# Substitutions in an antibody Fv against a tetratricopeptide repeat protein

The target is a tetratricopeptide repeat-containing protein from Cytophagales.

Target sequence: MKNSLLENLIAFYEEDPDDPFNIYALALEYQKSDLGKAEVYFDTLLERHPDYLATYYNAGAFFAGLEKNEKAEIIYQKGIDLALNMKNTKTHQELLRAYRFFLDELED

Starting Fv, with the heavy and light chains each numbered sequentially: VH: EVTLKESGPALVKPTQTLTLTCTFSGFSDSLSGANFGWIRQPPGKALEWLANIKYDGEKYYNPSLKNRLTISKDTSKNQVVLTMTNMDPVDTATYYCARIRVGAYSVWGQGTMVTVSS VL: DIQMTQSPSSLSASVGDRVTITCLASEDIIGYLAWYQQKPGKAPKLLIYAGPYLQSGVPSRFSGSGSGTDYTLTISSLQPEDFATYYCQQGYSNRVTFGGGTKVEIK

The two are predicted to dock like this:
Amino acid sequence: MKNSLLENLIAFYEEDPDDPFNIYALALEYQKSDLGKAEVYFDTLLERHPDYLATYYNAGAFFAGLEKNEKAEIIYQKGIDLALNMKNTKTHQELLRAYRFFLDELED
Amino acid sequence: EVTLKESGPALVKPTQTLTLTCTFSGFSDSLSGANFGWIRQPPGKALEWLANIKYDGEKYYNPSLKNRLTISKDTSKNQVVLTMTNMDPVDTATYYCARIRVGAYSVWGQGTMVTVSS
Amino acid sequence: DIQMTQSPSSLSASVGDRVTITCLASEDIIGYLAWYQQKPGKAPKLLIYAGPYLQSGVPSRFSGSGSGTDYTLTISSLQPEDFATYYCQQGYSNRVTFGGGTKVEIK
Repeated sequence: MKNSLLENLIAFYEEDPDDPFNIYALALEYQKSDLGKAEVYFDTLLERHPDYLATYYNAGAFFAGLEKNEKAEIIYQKGIDLALNMKNTKTHQELLRAYRFFLDELED
Repeated sequence: EVTLKESGPALVKPTQTLTLTCTFSGFSDSLSGANFGWIRQPPGKALEWLANIKYDGEKYYNPSLKNRLTISKDTSKNQVVLTMTNMDPVDTATYYCARIRVGAYSVWGQGTMVTVSS
Repeated sequence: DIQMTQSPSSLSASVGDRVTITCLASEDIIGYLAWYQQKPGKAPKLLIYAGPYLQSGVPSRFSGSGSGTDYTLTISSLQPEDFATYYCQQGYSNRVTFGGGTKVEIK
């Protein structure tokens, strides 16, 4: 019997629930079917693993899509600051572009 | 539409402390996530940065003035406050508050002229 | 701190002229460059941010270019309302600095 991707990700998560990669993978997969659960896992990443850089691009887009704009703006700014501090130029440029797109969509 | 307005005294005596308040209107629900700054301009001269306060509460000051400046944000009142101690006639300027986005001052107040004279 | 050297300090031009203003940063600011227009008695107005990006409501005759340490503001065809003082500003470091300004006057 072949397990679904979600079932496999849940199993990996249950083996190590404190690993930010496992939480992140669940957040991404739940975005497709259960926004409430996706939000819980993104919030868990932001609270418990604020230095897990991979979170910020997708979490920013996720909360912007929920029209939680103040939260999305904070998430983008935190990601940009973290990427700059880590000297991760590629992620810094990607986050800055996403943040500018987000601000343009707000039509300030 | 977001707008900003500076308020405070137009005249200050040397050695007194200046307190300026920047009040925001238009969108009240975003102040905790927003960045703000203060800039001044002496008559006929260039713009000079004073201080910034970021979304996370981090504060940054012009190093030539850092011992004289305090910036704070009160989200319950939609206000950003600047305090500058030991005023001198050379501090005569128009003082602006502004909102910061993407490293730029995207929205400015109209400015308030502060004259420092005996 | 990052020094911003803006040139020229002033220029004279006619309506319809192409105007360029340059801004040189003392170190790489990775595109965190803004341009402002200021008319007498008024607050500065943001024209260009993050290097080349045009602020909403700003006419397309304004453009920003450059990278690294060298940045340029161009007005492709000067209009009567464009006679003003222009400032550049870096927002890369936590200690913001402005250029000295460029006064654009009618010839």

All structures and binding outcomes here are computational estimates, and none has been measured.

Round 1. Heavy D29→S comes out ahead of the starting design in the prediction and becomes the running best. The aspartate, in CDR-H1, grazes target E70, whereas the serine makes no lasting contact with the target. Since the serine adds no interaction, the likely benefit is the removal of a negative charge from beside a target carboxylate.

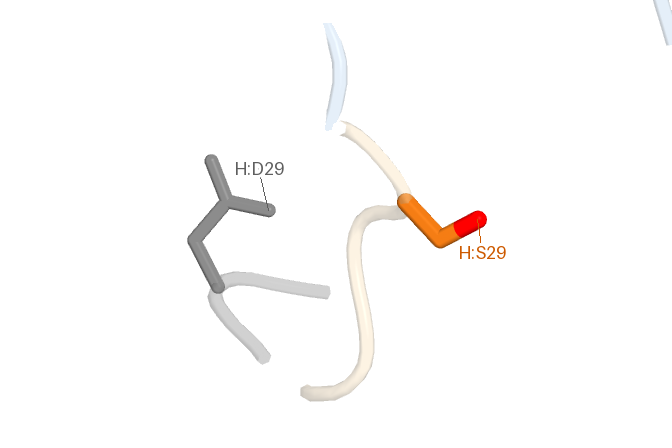
Heavy D29→S, with the earlier binder overlaid on the new pose, the old side chain gray and the new one orange; target residues, blue in other close-ups, are too distant to appear. Throughout, dashed lines are the polar contacts of just the one model drawn; the discussion ignores those that don't recur across predictions.

Round 2. With heavy N35→D + heavy V102→T + light Y92→L, computed binding goes down sharply. In the running best, heavy N35 in CDR-H1 hydrogen-bonds to target Q77, heavy V102 in CDR-H3 rests against target Y99, and light Y92 in CDR-L3 brushes target L84. The variant cannot be placed reliably on the target, so its contacts are unknown. A new charge at a hydrogen-bonding site and a hydroxyl at a packing site could each be costly, but the three substitutions cannot be judged separately. None is kept.

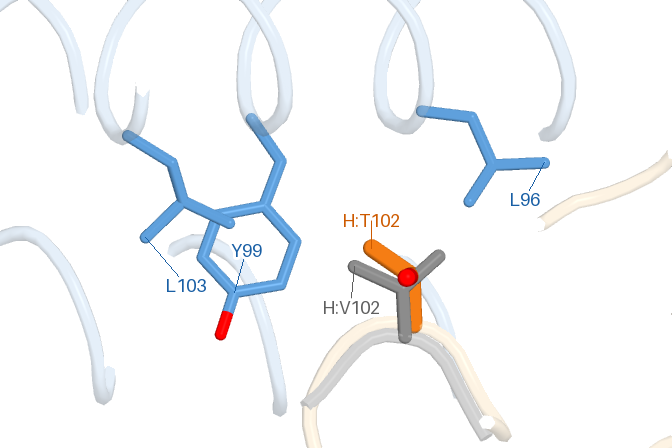
Heavy V102→T with target L96, Y99 and L103.

Round 3. Light S56→N leaves computed binding about level and is not carried forward. The serine, in CDR-L2, has no stable partner, and the longer asparagine only just reaches target E107 and D108. Such a glancing polar contact at the end of the target chain probably offers little over contact with water.

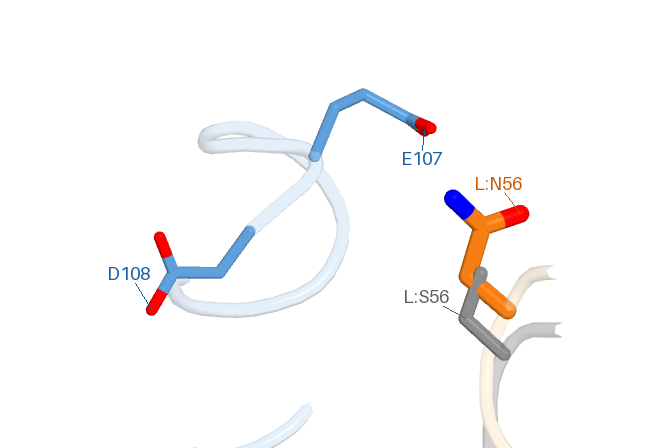
Light S56→N with target E107 and D108.

Round 4. Heavy G33→A + heavy E58→S + light Y92→L ranks far better, and all three substitutions enter the running best. Heavy A33, in CDR-H1, preserves the glycine's backbone hydrogen bond to target Q77 and adds packing against target E73 and I74. Its neighbour, heavy S32, gains a backbone hydrogen bond to target E70. Heavy position 58, in CDR-H2, has no consistent contact before or after, and light L92 skims target L84 much as the tyrosine does. The contacts suggest that alanine's methyl group fills a small gap and steadies the loop. Losing a negative charge at heavy 58 may also help against this acidic target, however, and no variant isolates either effect.

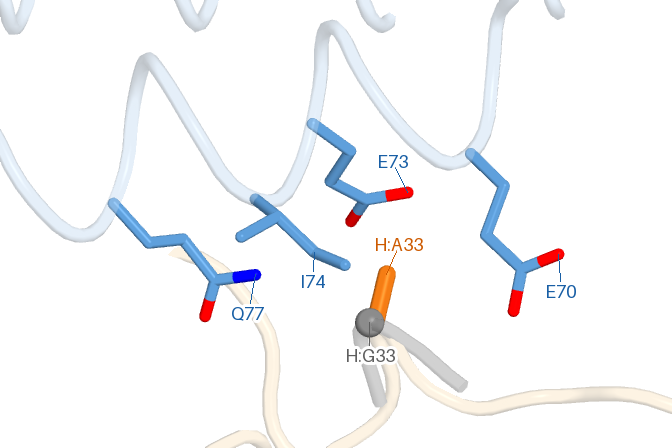
Heavy G33→A with target E70, E73, I74 and Q77.

Round 5. The prediction puts heavy S30→F + heavy A33→G + heavy N35→T, all in CDR-H1, behind the running best, and the set is dropped. Heavy F30 trades the serine's hydrogen bond to target E70 for packing against target N69, E70 and L106. Heavy G33 makes backbone hydrogen bonds to target E70 and Q77 but gives up the alanine's packing. Heavy T35 loses the hydrogen bond to target Q77 and hardly reaches it. Elsewhere, heavy Y55 gains a hydrogen bond to the backbone of target Q77, and heavy R99 a salt bridge to target E73. These gains apparently do not repay the losses within the loop.

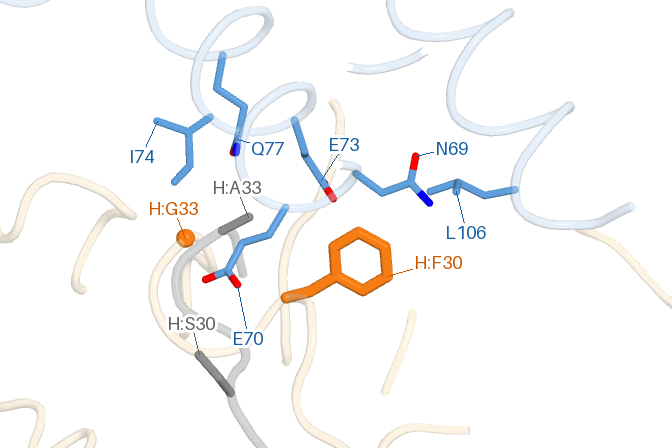
Heavy A33→G and heavy S30→F with target N69, E70, E73, I74, Q77 and L106.

Round 6. Heavy N35→T + light I30→V ranks worse, so the running best stands. Threonine again forfeits the hydrogen bond to target Q77, and the salt bridge from heavy R99 to target E73 appears again. In CDR-L1, the shorter light V30 loses the isoleucine's faint contacts with target L84 and H92. Rounds 5 and 6 together suggest that threonine is too short to stand in for the asparagine amide, although neither tests it alone.

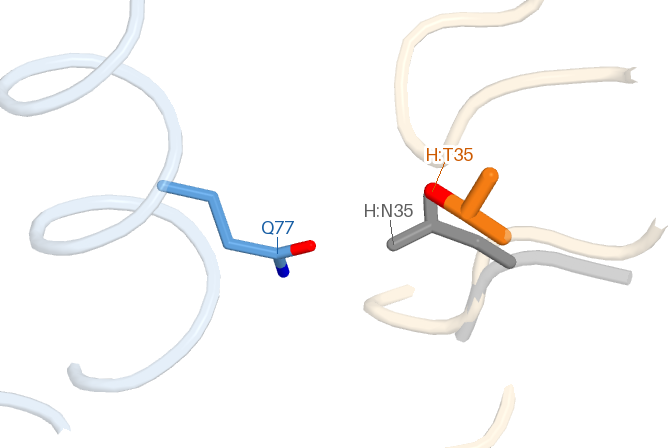
Heavy N35→T with target Q77.

Round 7. With heavy V102→I + light Y53→Q, computed binding goes up, and both substitutions are adopted. Where the valine in CDR-H3 packs against target Y99 alone, isoleucine spans target L96, Y99 and R100. In CDR-L2, light Q53 still lies against target R100 but lacks the tyrosine's hydrogen bond to it. A reasonable inference is that one extra carbon fits the nonpolar patch formed by a leucine, an aromatic ring and an arginine's stem, though the result belongs to the pair.

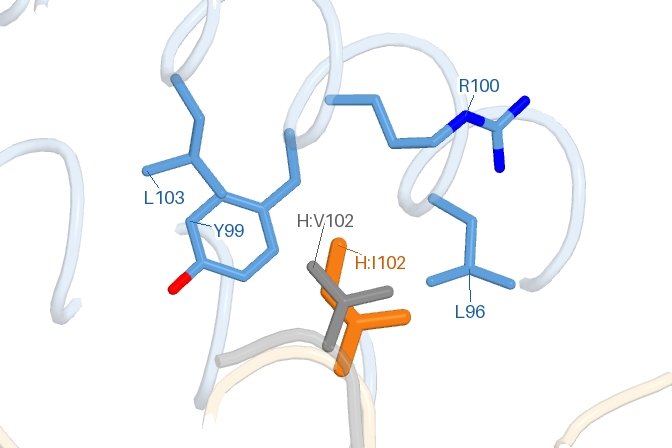
Heavy V102→I with target L96, Y99, R100 and L103.

Round 8. Heavy Y55→H + light L92→W falls far behind in the prediction and is discarded. Heavy Y55, in CDR-H2, packs against target I74, Q77 and K78 while hydrogen-bonding to target D81 and the backbone of target K78. Light L92 sits against target L84. In the variant, the Fv moves to another surface: heavy H55 meets target E15, and light W92 lies against target L5, N8, L9 and F12, with a backbone hydrogen bond to that asparagine. The tryptophan's many contacts therefore accompany a departure from the original site. Histidine may be unable to replace the tyrosine's network, or tryptophan may be too bulky for the old pose.

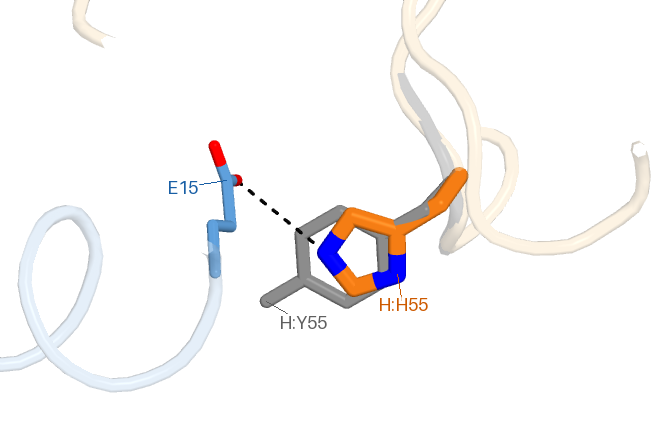
Heavy Y55→H with target E15, the earlier binder overlaid on the variant's pose.

Round 9. For heavy A33→N + heavy I102→M + light L92→V, computed binding drops steeply, and the running best is unchanged. The substitutions disturb three packing sites at once: heavy A33 against target E73 and I74, heavy I102 against target L96, Y99 and R100, and light L92 against target L84. No dependable pose emerges to show what replaces them. Asparagine could crowd the space that alanine fits, but either of the other changes could also be responsible.

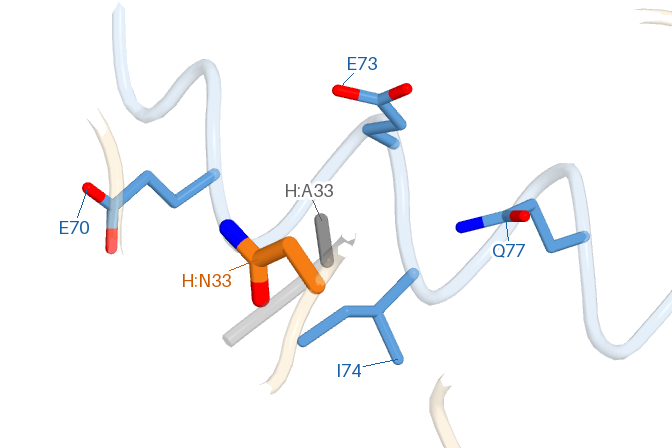
Heavy A33→N with target E70, E73, I74 and Q77.

Round 10. Heavy S32→K ranks about the same as the running best and is not retained. This CDR-H1 serine hydrogen-bonds to target E70 through both its backbone and its side chain. Lysine keeps the backbone bond and replaces the other with packing. Despite the opposite charges, no salt bridge forms in the model, and the exchange appears to be roughly even.

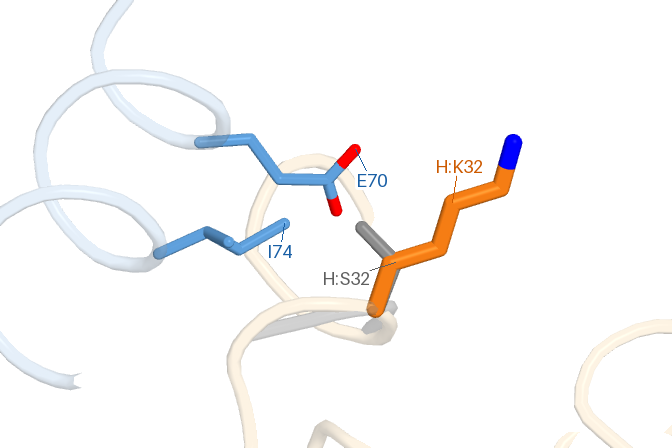
Heavy S32→K with target E70 and I74.

Round 11. Heavy A33→F + heavy K54→N + heavy R101→W comes out far behind in the prediction and is set aside. In the running best, heavy K54 in CDR-H2 forms a salt bridge with target D81, while heavy R101 in CDR-H3 forms one with target E73 and leans on target L103. The variant docks differently, with heavy W101 against target E15 and D16 and no settled contact for heavy F33 or heavy N54. Removing two positive charges that face an acidic helix, while putting a large ring in the alanine's place, plausibly makes the original site untenable.

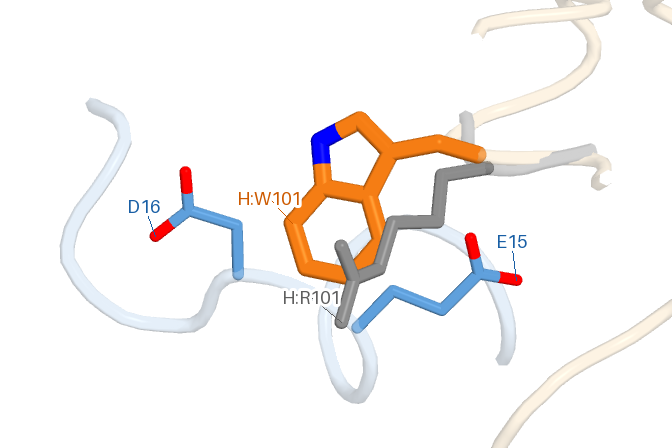
Heavy R101→W with target E15 and D16, the earlier binder overlaid on the variant's pose.

Round 12. Heavy S30→Y + heavy A33→K + light Q53→Y ranks far worse, and nothing is carried forward. Beforehand, heavy S30 lightly touches target E70, heavy A33 nestles against target E73 and I74, and light Q53 rests on target R100. The variant's placement is too uncertain to read contacts from. Tyrosine at light 53 is compatible with this site in earlier designs, so suspicion falls on the two enlarged CDR-H1 residues. Lysine may simply be too long for heavy 33, even with acidic target residues nearby.

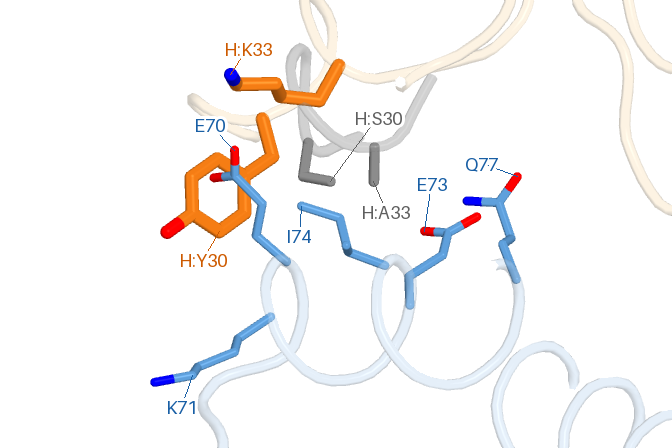
Heavy A33→K and heavy S30→Y, overlaid on the earlier design's pose, with target E70, K71, E73, I74 and Q77.

Round 13. Heavy S32→L makes essentially no difference to computed binding, and the serine stays. Like lysine in round 10, leucine keeps the backbone hydrogen bond to target E70 and packs against that residue in place of the side-chain bond. Small polar, charged and nonpolar residues all fare alike here, which suggests a tolerant position.

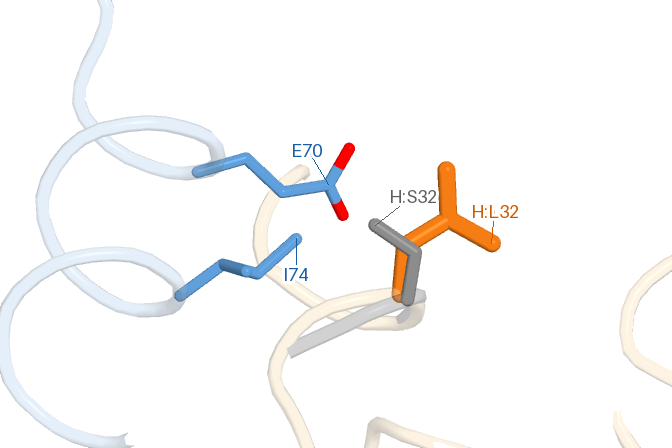
Heavy S32→L with target E70 and I74.

Round 14. With heavy N35→L + heavy Y55→K, computed binding goes far down, and the pair is rejected. The Fv adopts a different pose in which neither new residue holds a contact with the target. Leucine has no polar group to reproduce the hydrogen bond from heavy N35 to target Q77. Lysine could in principle pair with target D81, but it lacks the ring that heavy Y55 lays across target I74, Q77 and K78. Losing both sets of interactions probably removes much of the grip on this helix.

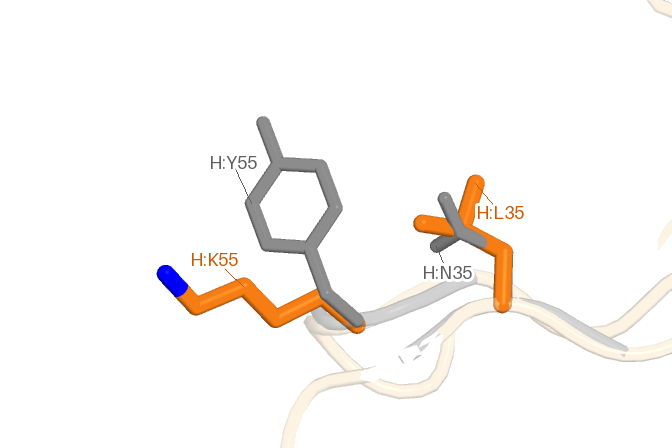
Heavy Y55→K and heavy N35→L, with the earlier binder overlaid on the variant's pose and no target residue near enough to draw.

Round 15. Heavy L31→F + heavy S32→K + heavy S106→D comes out ahead in the prediction, and all three are kept. Neither heavy 31 in CDR-H1 nor heavy 106 in CDR-H3 has a persistent target contact before or after. Heavy K32 packs against target E70, now without either of the serine's hydrogen bonds. Meanwhile, heavy R101 gains a salt bridge to target E107. Because the lysine alone is neutral in round 10, the other substitutions probably contribute, perhaps by adjusting the loops, but their direct contacts do not explain the result.

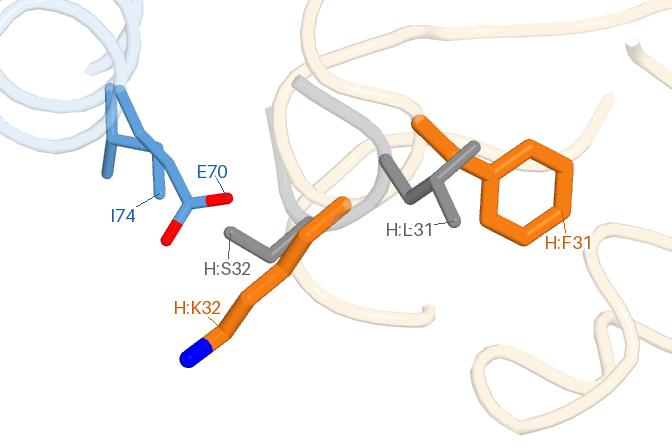
Heavy S32→K and heavy L31→F with target E70 and I74.

The design from round 15 is the best overall. It ranks far better than the start, and its interface is predicted with confidence. It carries heavy D29→S + L31→F + S32→K + G33→A + E58→S + V102→I + S106→D and light Y53→Q + Y92→L.

Final sequences: VH: EVTLKESGPALVKPTQTLTLTCTFSGFSSSFKAANFGWIRQPPGKALEWLANIKYDGSKYYNPSLKNRLTISKDTSKNQVVLTMTNMDPVDTATYYCARIRIGAYDVWGQGTMVTVSS VL: DIQMTQSPSSLSASVGDRVTITCLASEDIIGYLAWYQQKPGKAPKLLIYAGPQLQSGVPSRFSGSGSGTDYTLTISSLQPEDFATYYCQQGLSNRVTFGGGTKVEIK

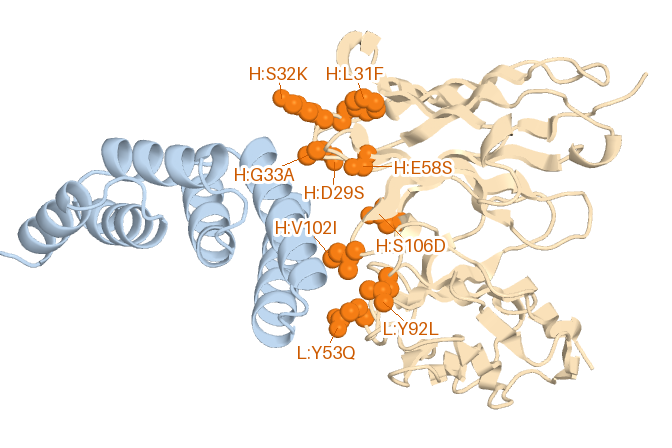
The whole final complex, with the target pale blue, the binder pale orange and the side chains that differ from the start shown as orange spheres.

The predictions favor a binder that holds the target helix from E70 to D81 with its heavy chain. That means a small alanine at heavy 33 against target E73 and I74, an asparagine at heavy 35 to hydrogen-bond to target Q77, and a tyrosine at heavy 55 for both packing and hydrogen bonds. Positive side chains meet the target's acids, heavy K54 pairing with target D81 and heavy R101 with target E73 and E107. A branched nonpolar residue, heavy I102, covers target L96, Y99 and R100. In support, light Y32 engages target H92, and light Y49 and Q53 rest on target R100. Heavy 32 accepts varied side chains.

The predictions disfavor an acidic residue at heavy 29, close to target E70. Every variant that enlarges heavy 33 beyond alanine, replaces heavy N35 or heavy Y55, or removes the charges of heavy K54 and R101 also ranks worse. Those changes always come with other substitutions, so they are best treated as likely hazards whose individual costs remain unknown.